The surface that the binder covered had two parts: a helix near the target's N terminus, carrying several nonpolar side chains, and a strand near its C terminus, whose backbone was open to hydrogen bonding. The target was a bacterial zinc finger/thioredoxin putative domain-containing protein, possibly a single domain of it, and the binder was a miniprotein of 82 residues.

Target sequence: MSSETVMKWIEAGKSIATDPTIKVLCPVCQKTYLQVTDISNENNPSEIERQMLCNKCGAFNALRLTR

Starting binder: GEIEFSIRPDDFPFSRLSANRVVYIEFGKDPETNTPLGIYVQINIDRKDKTLEVEVYTDSGKIAEAELPYEDGVTYRFRVRY

Folding the sequences together gives this model.
């Protein structure tokens, strides 16, 4: 993974942490927007995992937003 | 290999300034198996204690970490060799 791609993931995370509906191009393929899905943690209900998935190239990352 | 990145911790919003809010960013991981795809980087921001933690993992486990206090408005640069 290149330094440029890591920075694109950090910028995507910054934007999507603020607004899960914001459209951000996949940091890896740059061809489609990341699909965002929020998953709650059954053992810690205040914790949300906000997943970012590219349905085109399969690139994936996640944010963990806790109390 | 080598990656470089920068992060400014106060760019990450919290809905409220809760003492227990942490932002956790992971890169380079297989979502179906929860295993690293070669290398992944975790970035952990604790706003209560104002600490920034970066951890680097491979399929062999954690290979590097750094934890430091941070100041609002400051950008921190990391260089990771693997």
């Amino acid at each position: 993974m290149s330094s440029e791609t890591v920075m694109k993931w950090i910028e995507a995370g910054k934007s999507i942490a603020t607004d899960p509906t914001i459209k951000v191009l996949c940091p890896v393929c740059q061809k489609t927007y990341l699909q965002v899905t929020d998953i709650s943690n059954e053992n810690n209900p205040s914790e949300i995992e906000r997943q970012m998935l590219c349905n085109k190239c399969g690139a994936f990352n996640a944010l963990r937003l806790t109390r | 290999g080598e990656i470089e990145f920068s992060i400014r911790p106060d760019d990450f919003p919290f809905s409220r300034l809760s003492a227990n809010r942490v932002v956790y960013i992971e890169f380079g991981k297989d979502p179906e198996t929860n295993t690293p795809l070669g290398i992944y980087v975790q970035i952990n921001i604790d706003r209560k204690d104002k600490t920034l933690e970066v951890e680097v993992y491979t399929d062999s486990g954690k290979i590097a970490e750094a934890e430091l206090p941070y100041e609002d408005g400051v950008t921190y640069r990391f260089r990771v060799r693997y």

At the outset, binder Phe5 rested on Val6, Met7 and Ile10 of the target helix, and binder Asp11 formed a salt bridge with target Lys14. The binder's second strand ran beside target residues 61 to 66. Every structure here was modelled, and each effect on binding came from a computed assessment of the interface, not from an experiment. Each mutant was made from, and compared with, the best design so far, called the parent. All replacements were in the binder.

## Mutant 1: positions 21, 22 and 62

Introducing Arg21 to Glu, Val22 to Thr and Lys62 to Arg was predicted to lower binding. Arg21 had lain against target Thr66 and Arg67 and hydrogen-bonded to their backbone, while the other two residues made little or no contact. Glutamate cannot donate such bonds, but the mutant could not be placed reliably on the target, so the cause stayed uncertain.

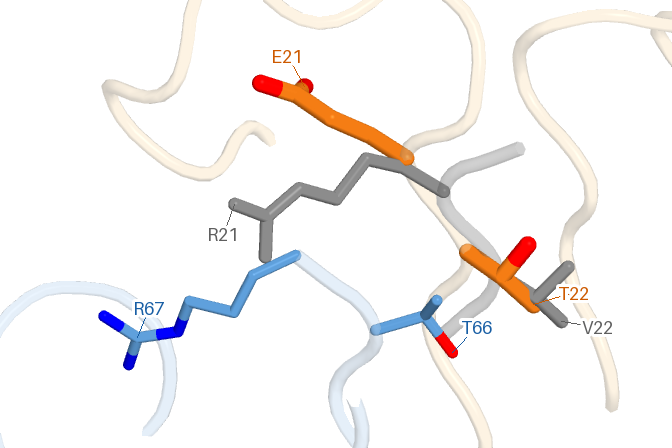
Arg21 to Glu and Val22 to Thr near target Thr66 and Arg67, with old side chains gray, new ones orange and target residues blue. Only one of the repeated predictions is pictured each time, with dashes for its possible hydrogen bonds; the description keeps to bonds found in a majority of the models.

## Mutant 2: positions 4 and 6

All told, the Glu4 to Arg and Ser6 to Thr mutant was expected to bind much like the parent, which was kept. Residue 4 bonded to target Ser3 through its own backbone in both designs, which probably explained why a charge reversal was tolerated. Thr6 only grazed target Met7, where Ser6 had rested.

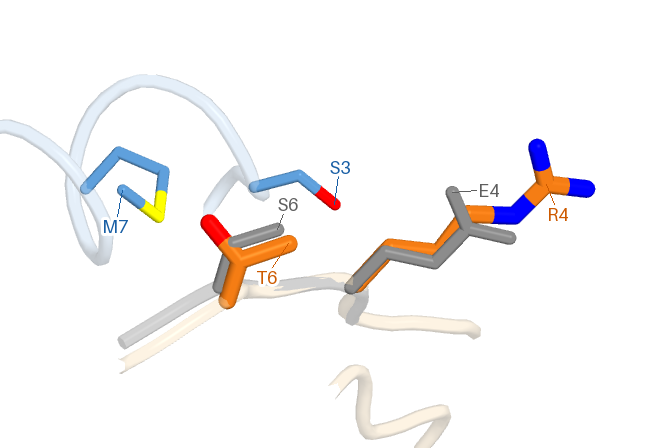
Ser6 to Thr and Glu4 to Arg beside target Ser3 and Met7.

## Mutant 3: positions 5, 11 and 27

For Phe5 to Ile, Asp11 to Ala and Phe27 to His, the prediction was weaker binding than the parent's. Both phenylalanines had covered target Ile10, and Phe27 also reached target Met1, Trp9 and Asn61. No dependable complex emerged, plausibly because the binder gave up nonpolar surface together with the charge that paired with target Lys14.

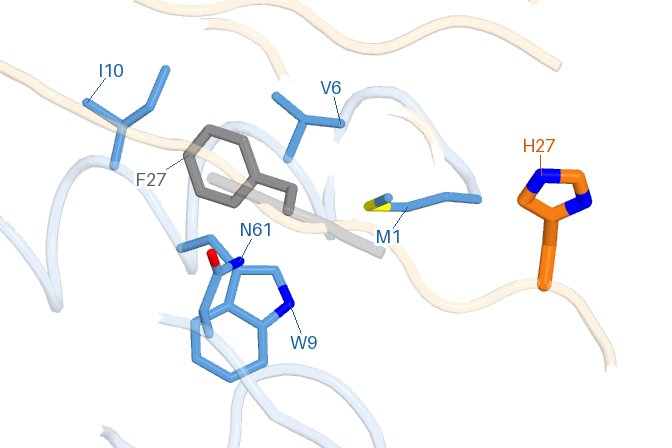
Phe27 to His, laid onto the parent's pose, with target Met1, Val6, Trp9, Ile10 and Asn61.

## Mutant 4: positions 3, 5 and 11

With Ile3 to Val, Phe5 to Ile and Asp11 to Asn, the modelled interaction suffered. Ile3 had touched target Ser2, but the mutant's position was too uncertain to assign new contacts. As in the previous mutant, both the ring on the target helix and the acid facing target Lys14 were gone, so their contributions could not be separated.

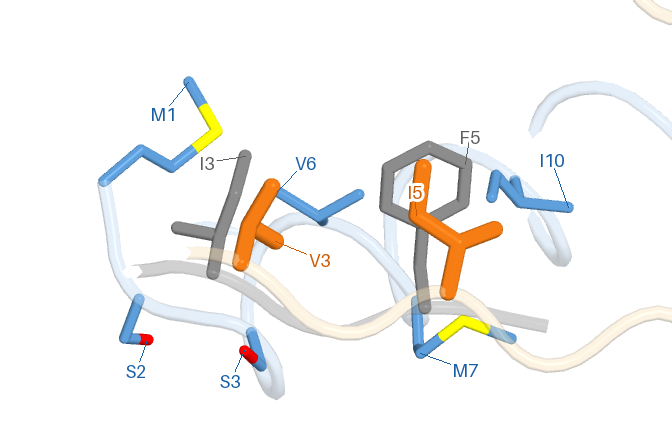
Ile3 to Val and Phe5 to Ile near target Ser2, Val6, Met7 and Ile10.

## Mutant 5: positions 18 and 31

After Ser18 to Asn and Pro31 to Glu, predicted affinity was essentially unchanged, and the parent stayed. Asn18 gained a contact with target Thr66, whereas Glu31 lost the proline's contact with target Phe60. Binder Phe27 also left target Met1 and Ile10. The gain and the losses may have offset one another.

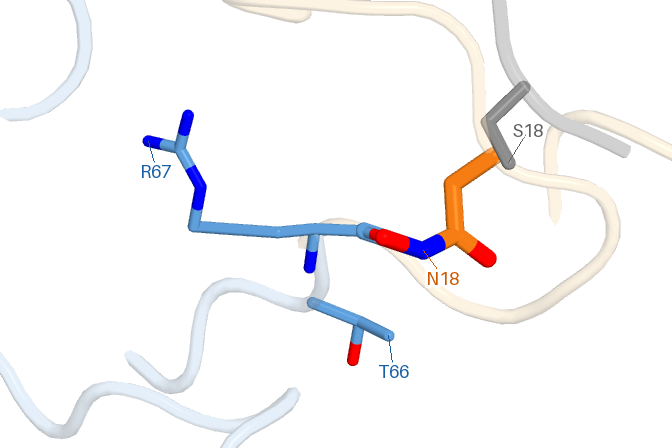
Ser18 to Asn beside target Thr66 and Arg67.

## Mutant 6: positions 5, 25 and 29

The mutant carrying Phe5 to Tyr, Ile25 to Val and Lys29 to Tyr had lower computed affinity than the parent, and no well-defined bound arrangement. Removing Lys29 should have eased repulsion from target Arg64. Any such benefit may have been outweighed by adding a hydroxyl at the nonpolar helix face or by shortening the side chain that had met target Leu63.

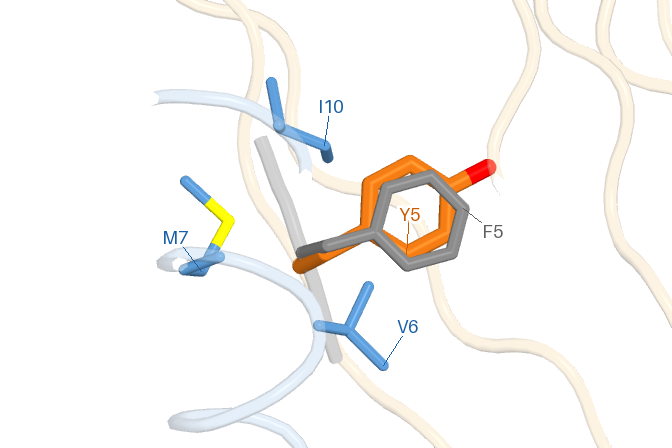
Phe5 to Tyr against target Val6, Met7 and Ile10.

## Mutant 7: positions 21 and 24

Introducing Arg21 to Tyr and Tyr24 to Asn was predicted to leave binding intact, and neither was adopted. Asn24 preserved the tyrosine's backbone pairing and packing with target Arg64. Tyr21 lost the arginine's contacts with target Thr66 and Arg67, suggesting that their loss alone would not have explained the first mutant.

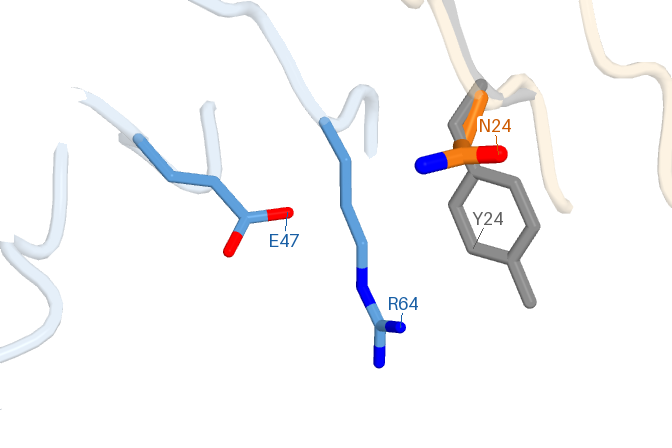
Tyr24 to Asn with target Glu47 and Arg64.

## Mutant 8: positions 17, 23 and 26

Overall, the Leu17 to Glu, Val23 to Thr and Glu26 to Leu mutant was predicted to bind far more strongly, and it became the parent. The binder shifted on the target. Thr23 paired backbones with target Arg64, which Val23 had hardly reached, and Leu26 lay against target Asn61 in place of the glutamate's backbone bonds to Asn61 and Ala62. Residue 17 made no lasting contact before or after.

Binder Phe12, Pro13 and Ser15 gained contacts with target Ile10, Lys14 and Leu65 respectively, although binder Asp11 lost its salt bridge. A better alignment of the two strands may have driven the gain, but no single replacement could be credited.

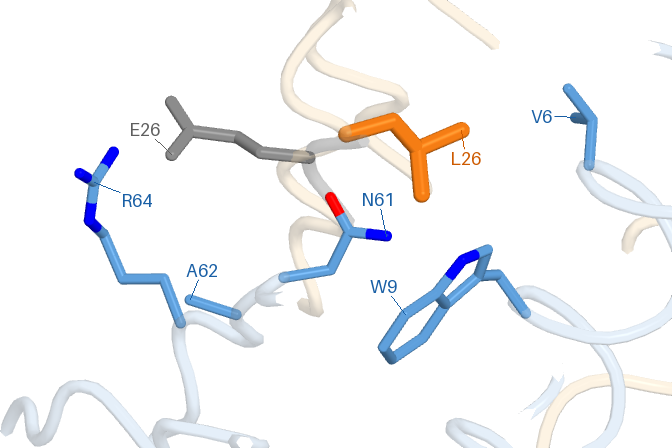
Glu26 to Leu among target Val6, Trp9, Asn61, Ala62 and Arg64.

## Mutant 9: positions 15 and 38

For Ser15 to Ala and Gly38 to Asp, the calculation indicated weakened binding relative to the new parent. Ala15 still touched target Leu65 but lacked the hydroxyl that had bonded to the backbone of target Thr66. Residue 38 remained off the interface, though replacing a glycine could have strained the binder's own fold.

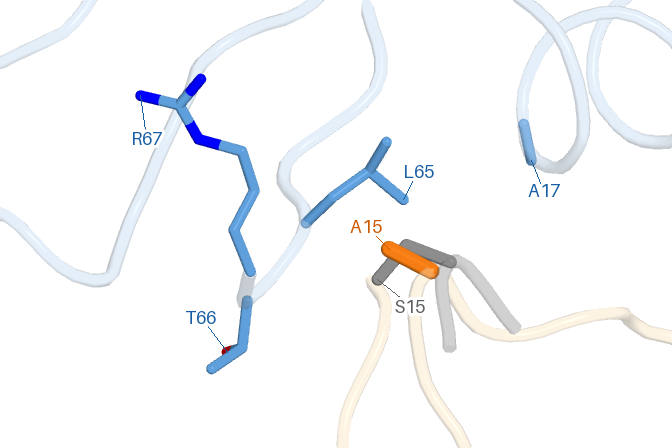
Ser15 to Ala near target Ala17, Leu65, Thr66 and Arg67.

## Mutant 10: positions 22, 24 and 27

The interaction of the target with the Val22 to Ser, Tyr24 to Leu and Phe27 to Tyr mutant was expected to suffer. Ser22 largely gave up the valine's packing against target Leu65, a plausible cost of a small polar group at a nonpolar site. Leu24 kept contact with target Ile10 and Leu63 but not with Gly13 or Lys14, while Tyr27 retained the contacts with target Phe60 and Asn61.

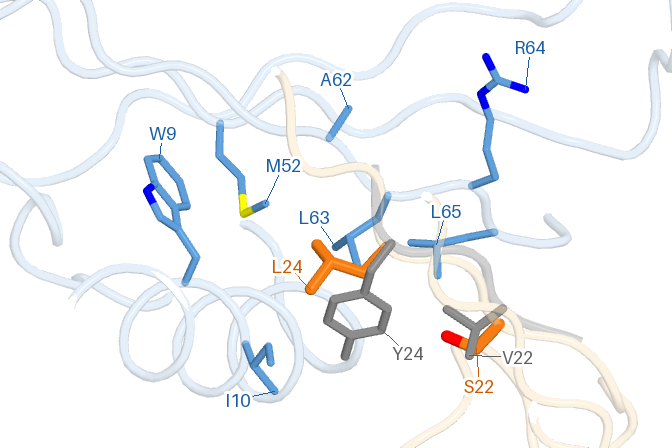
Tyr24 to Leu and Val22 to Ser with target Ile10, Leu63, Arg64 and Leu65.

## Mutant 11: positions 13 and 22

Following Pro13 to Asn and Val22 to Ile, computed affinity was reduced. Ile22 reached target Leu63 as well as Leu65, while Asn13 exchanged the proline's packing on target Lys14 and Thr18 for a backbone bond to Thr18. Binder Phe12 and Ser15 also lost contacts, so the rigid proline may have been holding that loop in shape.

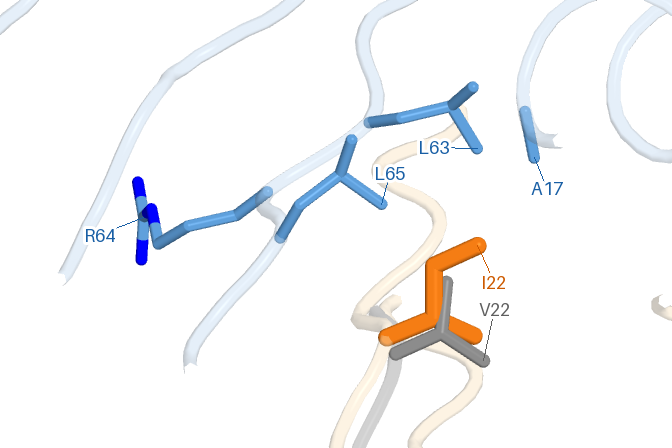
Val22 to Ile near target Ala17, Leu63, Arg64 and Leu65.

## Mutant 12: positions 24, 29 and 31

The combination of Tyr24 to Leu, Lys29 to Tyr and Pro31 to Glu had higher predicted affinity than the parent and was carried forward. Leu24 again kept only the contacts with target Ile10 and Leu63. Tyr29 paired with the backbone of target Met1, replacing the lysine's bond to target Gly58, and Glu31 hydrogen-bonded to target Thr5 where proline had made no stable contact. Binder Asp11 regained its salt bridge.

Since Leu24 had also appeared in a less favorable mutant, the new hold on the target's N terminus was a likely, though unproven, source of the gain.

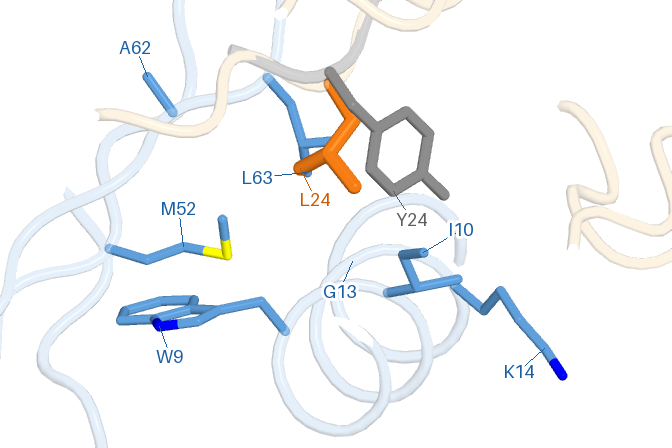
Tyr24 to Leu among target Trp9, Ile10, Gly13, Lys14 and Leu63.

## Mutant 13: positions 5, 19 and 21

Introducing Phe5 to Thr, Ala19 to Gly and Arg21 to Lys lowered predicted binding. Thr5 still met target Val6 and Ile10, though with a smaller side chain, and Gly19 lost the alanine's contact with target Leu65. Lys21 preserved backbone pairing with target Thr66. A new salt bridge from binder Glu17 to target Arg50 apparently could not make up for thinner packing and the lost bond between binder Tyr29 and target Met1.

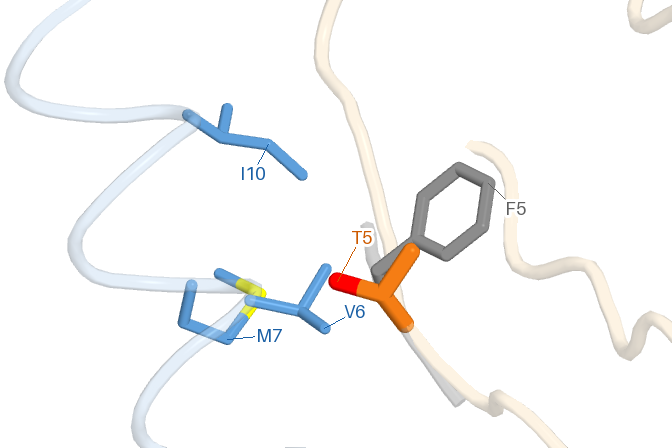
Phe5 to Thr against target Val6, Met7 and Ile10.

## Mutant 14: positions 23, 37 and 42

Taken together, Thr23 to Glu, Leu37 to Trp and Gln42 to Glu were predicted to make binding far weaker. The contacts did not explain so large a drop: Glu23 kept the backbone pairing with target Arg64 and even added a salt bridge, while residues 37 and 42 lost only glancing contacts. The bulky tryptophan or the two added acids might have disturbed the binder itself.

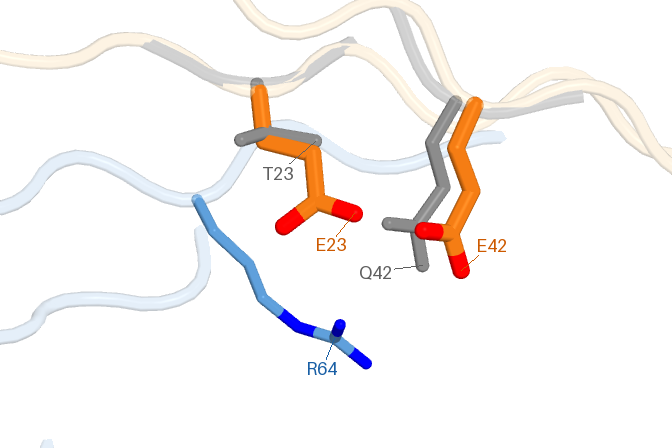
Thr23 to Glu and Gln42 to Glu with target Arg64.

## Mutant 15: positions 11 and 25

For Asp11 to Glu and Ile25 to Val, the prediction was little change, and the parent was retained. Glu11 kept the salt bridge to target Lys14 but came near the like charge of the target's own Glu11. Val25 stopped packing against target Ala62 yet still paired with its backbone, suggesting that the main chain mattered more here than one methyl group.

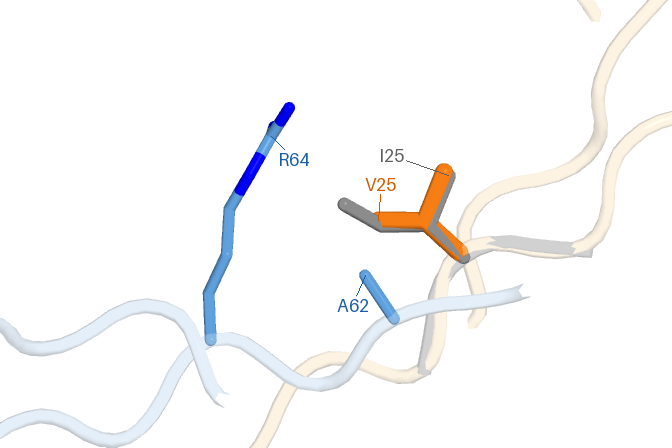
Ile25 to Val beside target Ala62 and Arg64.

## Mutant 16: positions 5 and 11

With Phe5 to Asp and Asp11 to Glu, the computed interaction suffered, and the binder sat differently on the target. Residue 5 left target Val6 and Ile10 for a salt bridge with target Arg64, and residue 11 left target Lys14. Because Glu11 had just been tolerated, the likelier cause was a charge placed where a ring had covered nonpolar surface.

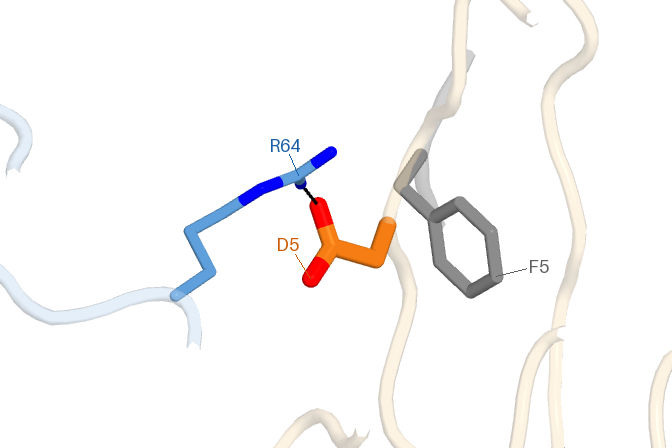
Phe5 to Asp near target Arg64, with the old binder laid onto the new pose.

## Mutant 17: positions 11 and 18

After Asp11 to Glu and Ser18 to Asn, predicted affinity improved, and this mutant became the parent. Glu11 maintained the salt bridge to target Lys14. Whereas Ser18 had only brushed target Arg67, Asn18 bonded to the backbone of target Ala17 and lay against target Leu65, linking helix and strand.

The neutral result with Glu11 in mutant 15 pointed toward Asn18 without isolating it. Asn18 had brought no net gain in mutant 5, before the binder shifted, so its value probably depended on its surroundings.

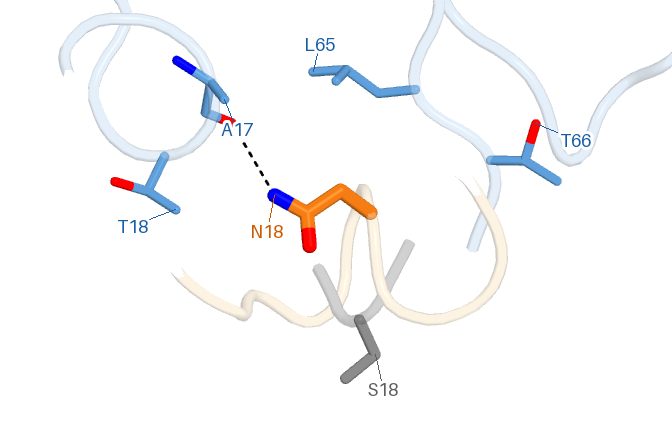
Ser18 to Asn with target Ala17, Thr18, Leu65 and Thr66, the old binder laid onto the new pose.

## Mutant 18: positions 3, 7 and 18

The Ile3 to Trp, Ile7 to Phe and Asn18 to Thr mutant had lower expected affinity than the parent. Trp3 gained closer contact with target Met1 and Val6, but Phe7 lost most of the isoleucine's contact with target Ile10. The threonine at position 18 no longer engaged target Ala17 or Leu65, consistent with a need for the longer reach of an amide.

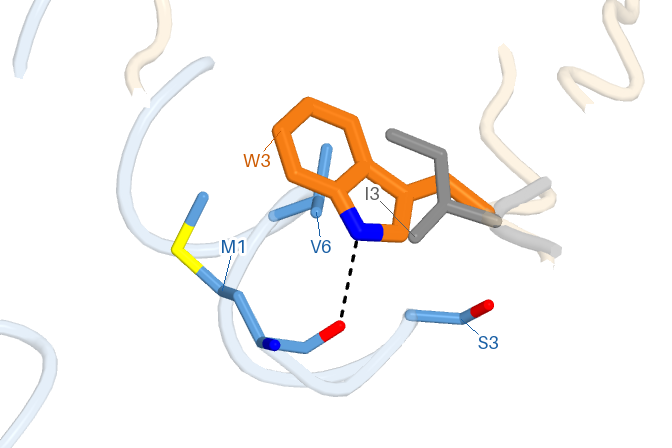
Ile3 to Trp beside target Met1, Ser3 and Val6.

## Mutant 19: positions 5, 25 and 27

Introducing Phe5 to Pro, Ile25 to Pro and Phe27 to Ile was predicted to lower binding sharply. Pro5 scarcely reached the target helix, and Pro25, having no backbone amide hydrogen, lost the pairing with target Ala62. Ile27 kept the contacts with target Phe60 and Asn61, leaving the two prolines, both placed in strands, as the likelier cause.

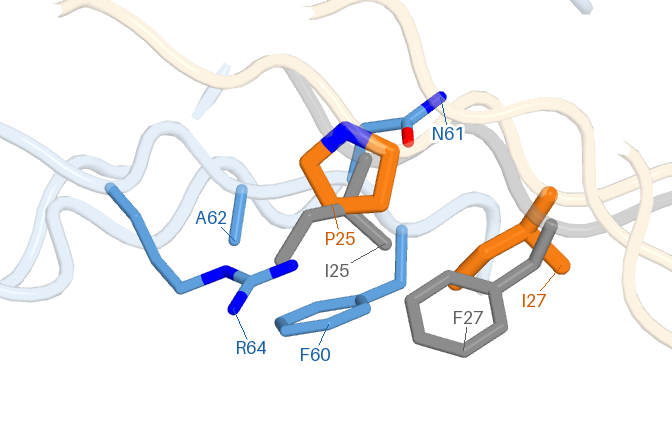
Ile25 to Pro and Phe27 to Ile along target Phe60, Asn61, Ala62 and Arg64.

## The resulting interface

The best design was mutant 17, which was predicted to bind far more strongly than the starting binder. It combined Leu17 to Glu, Val23 to Thr and Glu26 to Leu from mutant 8, Tyr24 to Leu, Lys29 to Tyr and Pro31 to Glu from mutant 12, and its own Asp11 to Glu and Ser18 to Asn.

Final binder: GEIEFSIRPDEFPFSRENANRVTLILFGYDEETNTPLGIYVQINIDRKDKTLEVEVYTDSGKIAEAELPYEDGVTYRFRVRY

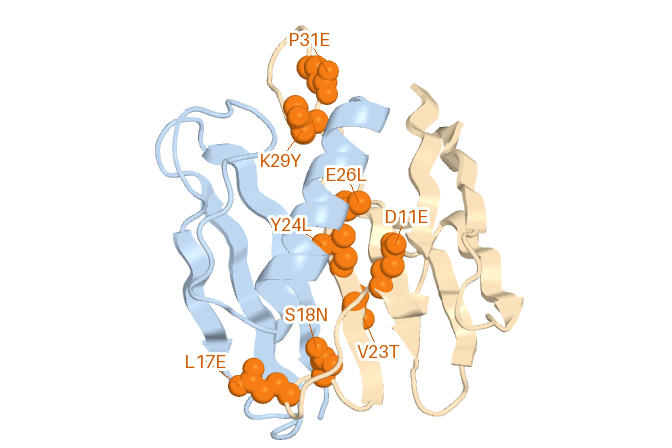
The whole final complex, with the target pale blue, the binder pale orange and side chains that differ from the start as orange spheres.

The predictions favored a binder that paired with the target strand while covering the helix beside it. Binder residues 21, 23, 25 and 27 made backbone bonds to target Thr66, Arg64, Ala62 and Asn61. Between them, nonpolar Val22, Leu24 and Leu26 covered target Leu65, Leu63, Ile10 and Trp9. Binder Phe5 and Ile7 added packing on the helix, and every mutant lacking Phe5 fared worse, although each carried other replacements too.

Around this core, the favored design kept proline at binder position 13, with acids at 11 and 17 facing target Lys14 and Arg50, an amide at 18 reaching target Ala17, and Tyr29 and Glu31 holding the target's N terminus. With the caution that no replacement was tested alone, the predictions argued against proline in the contacting strands, small or polar side chains at positions 5 and 22, and giving up nonpolar packing for an extra salt bridge.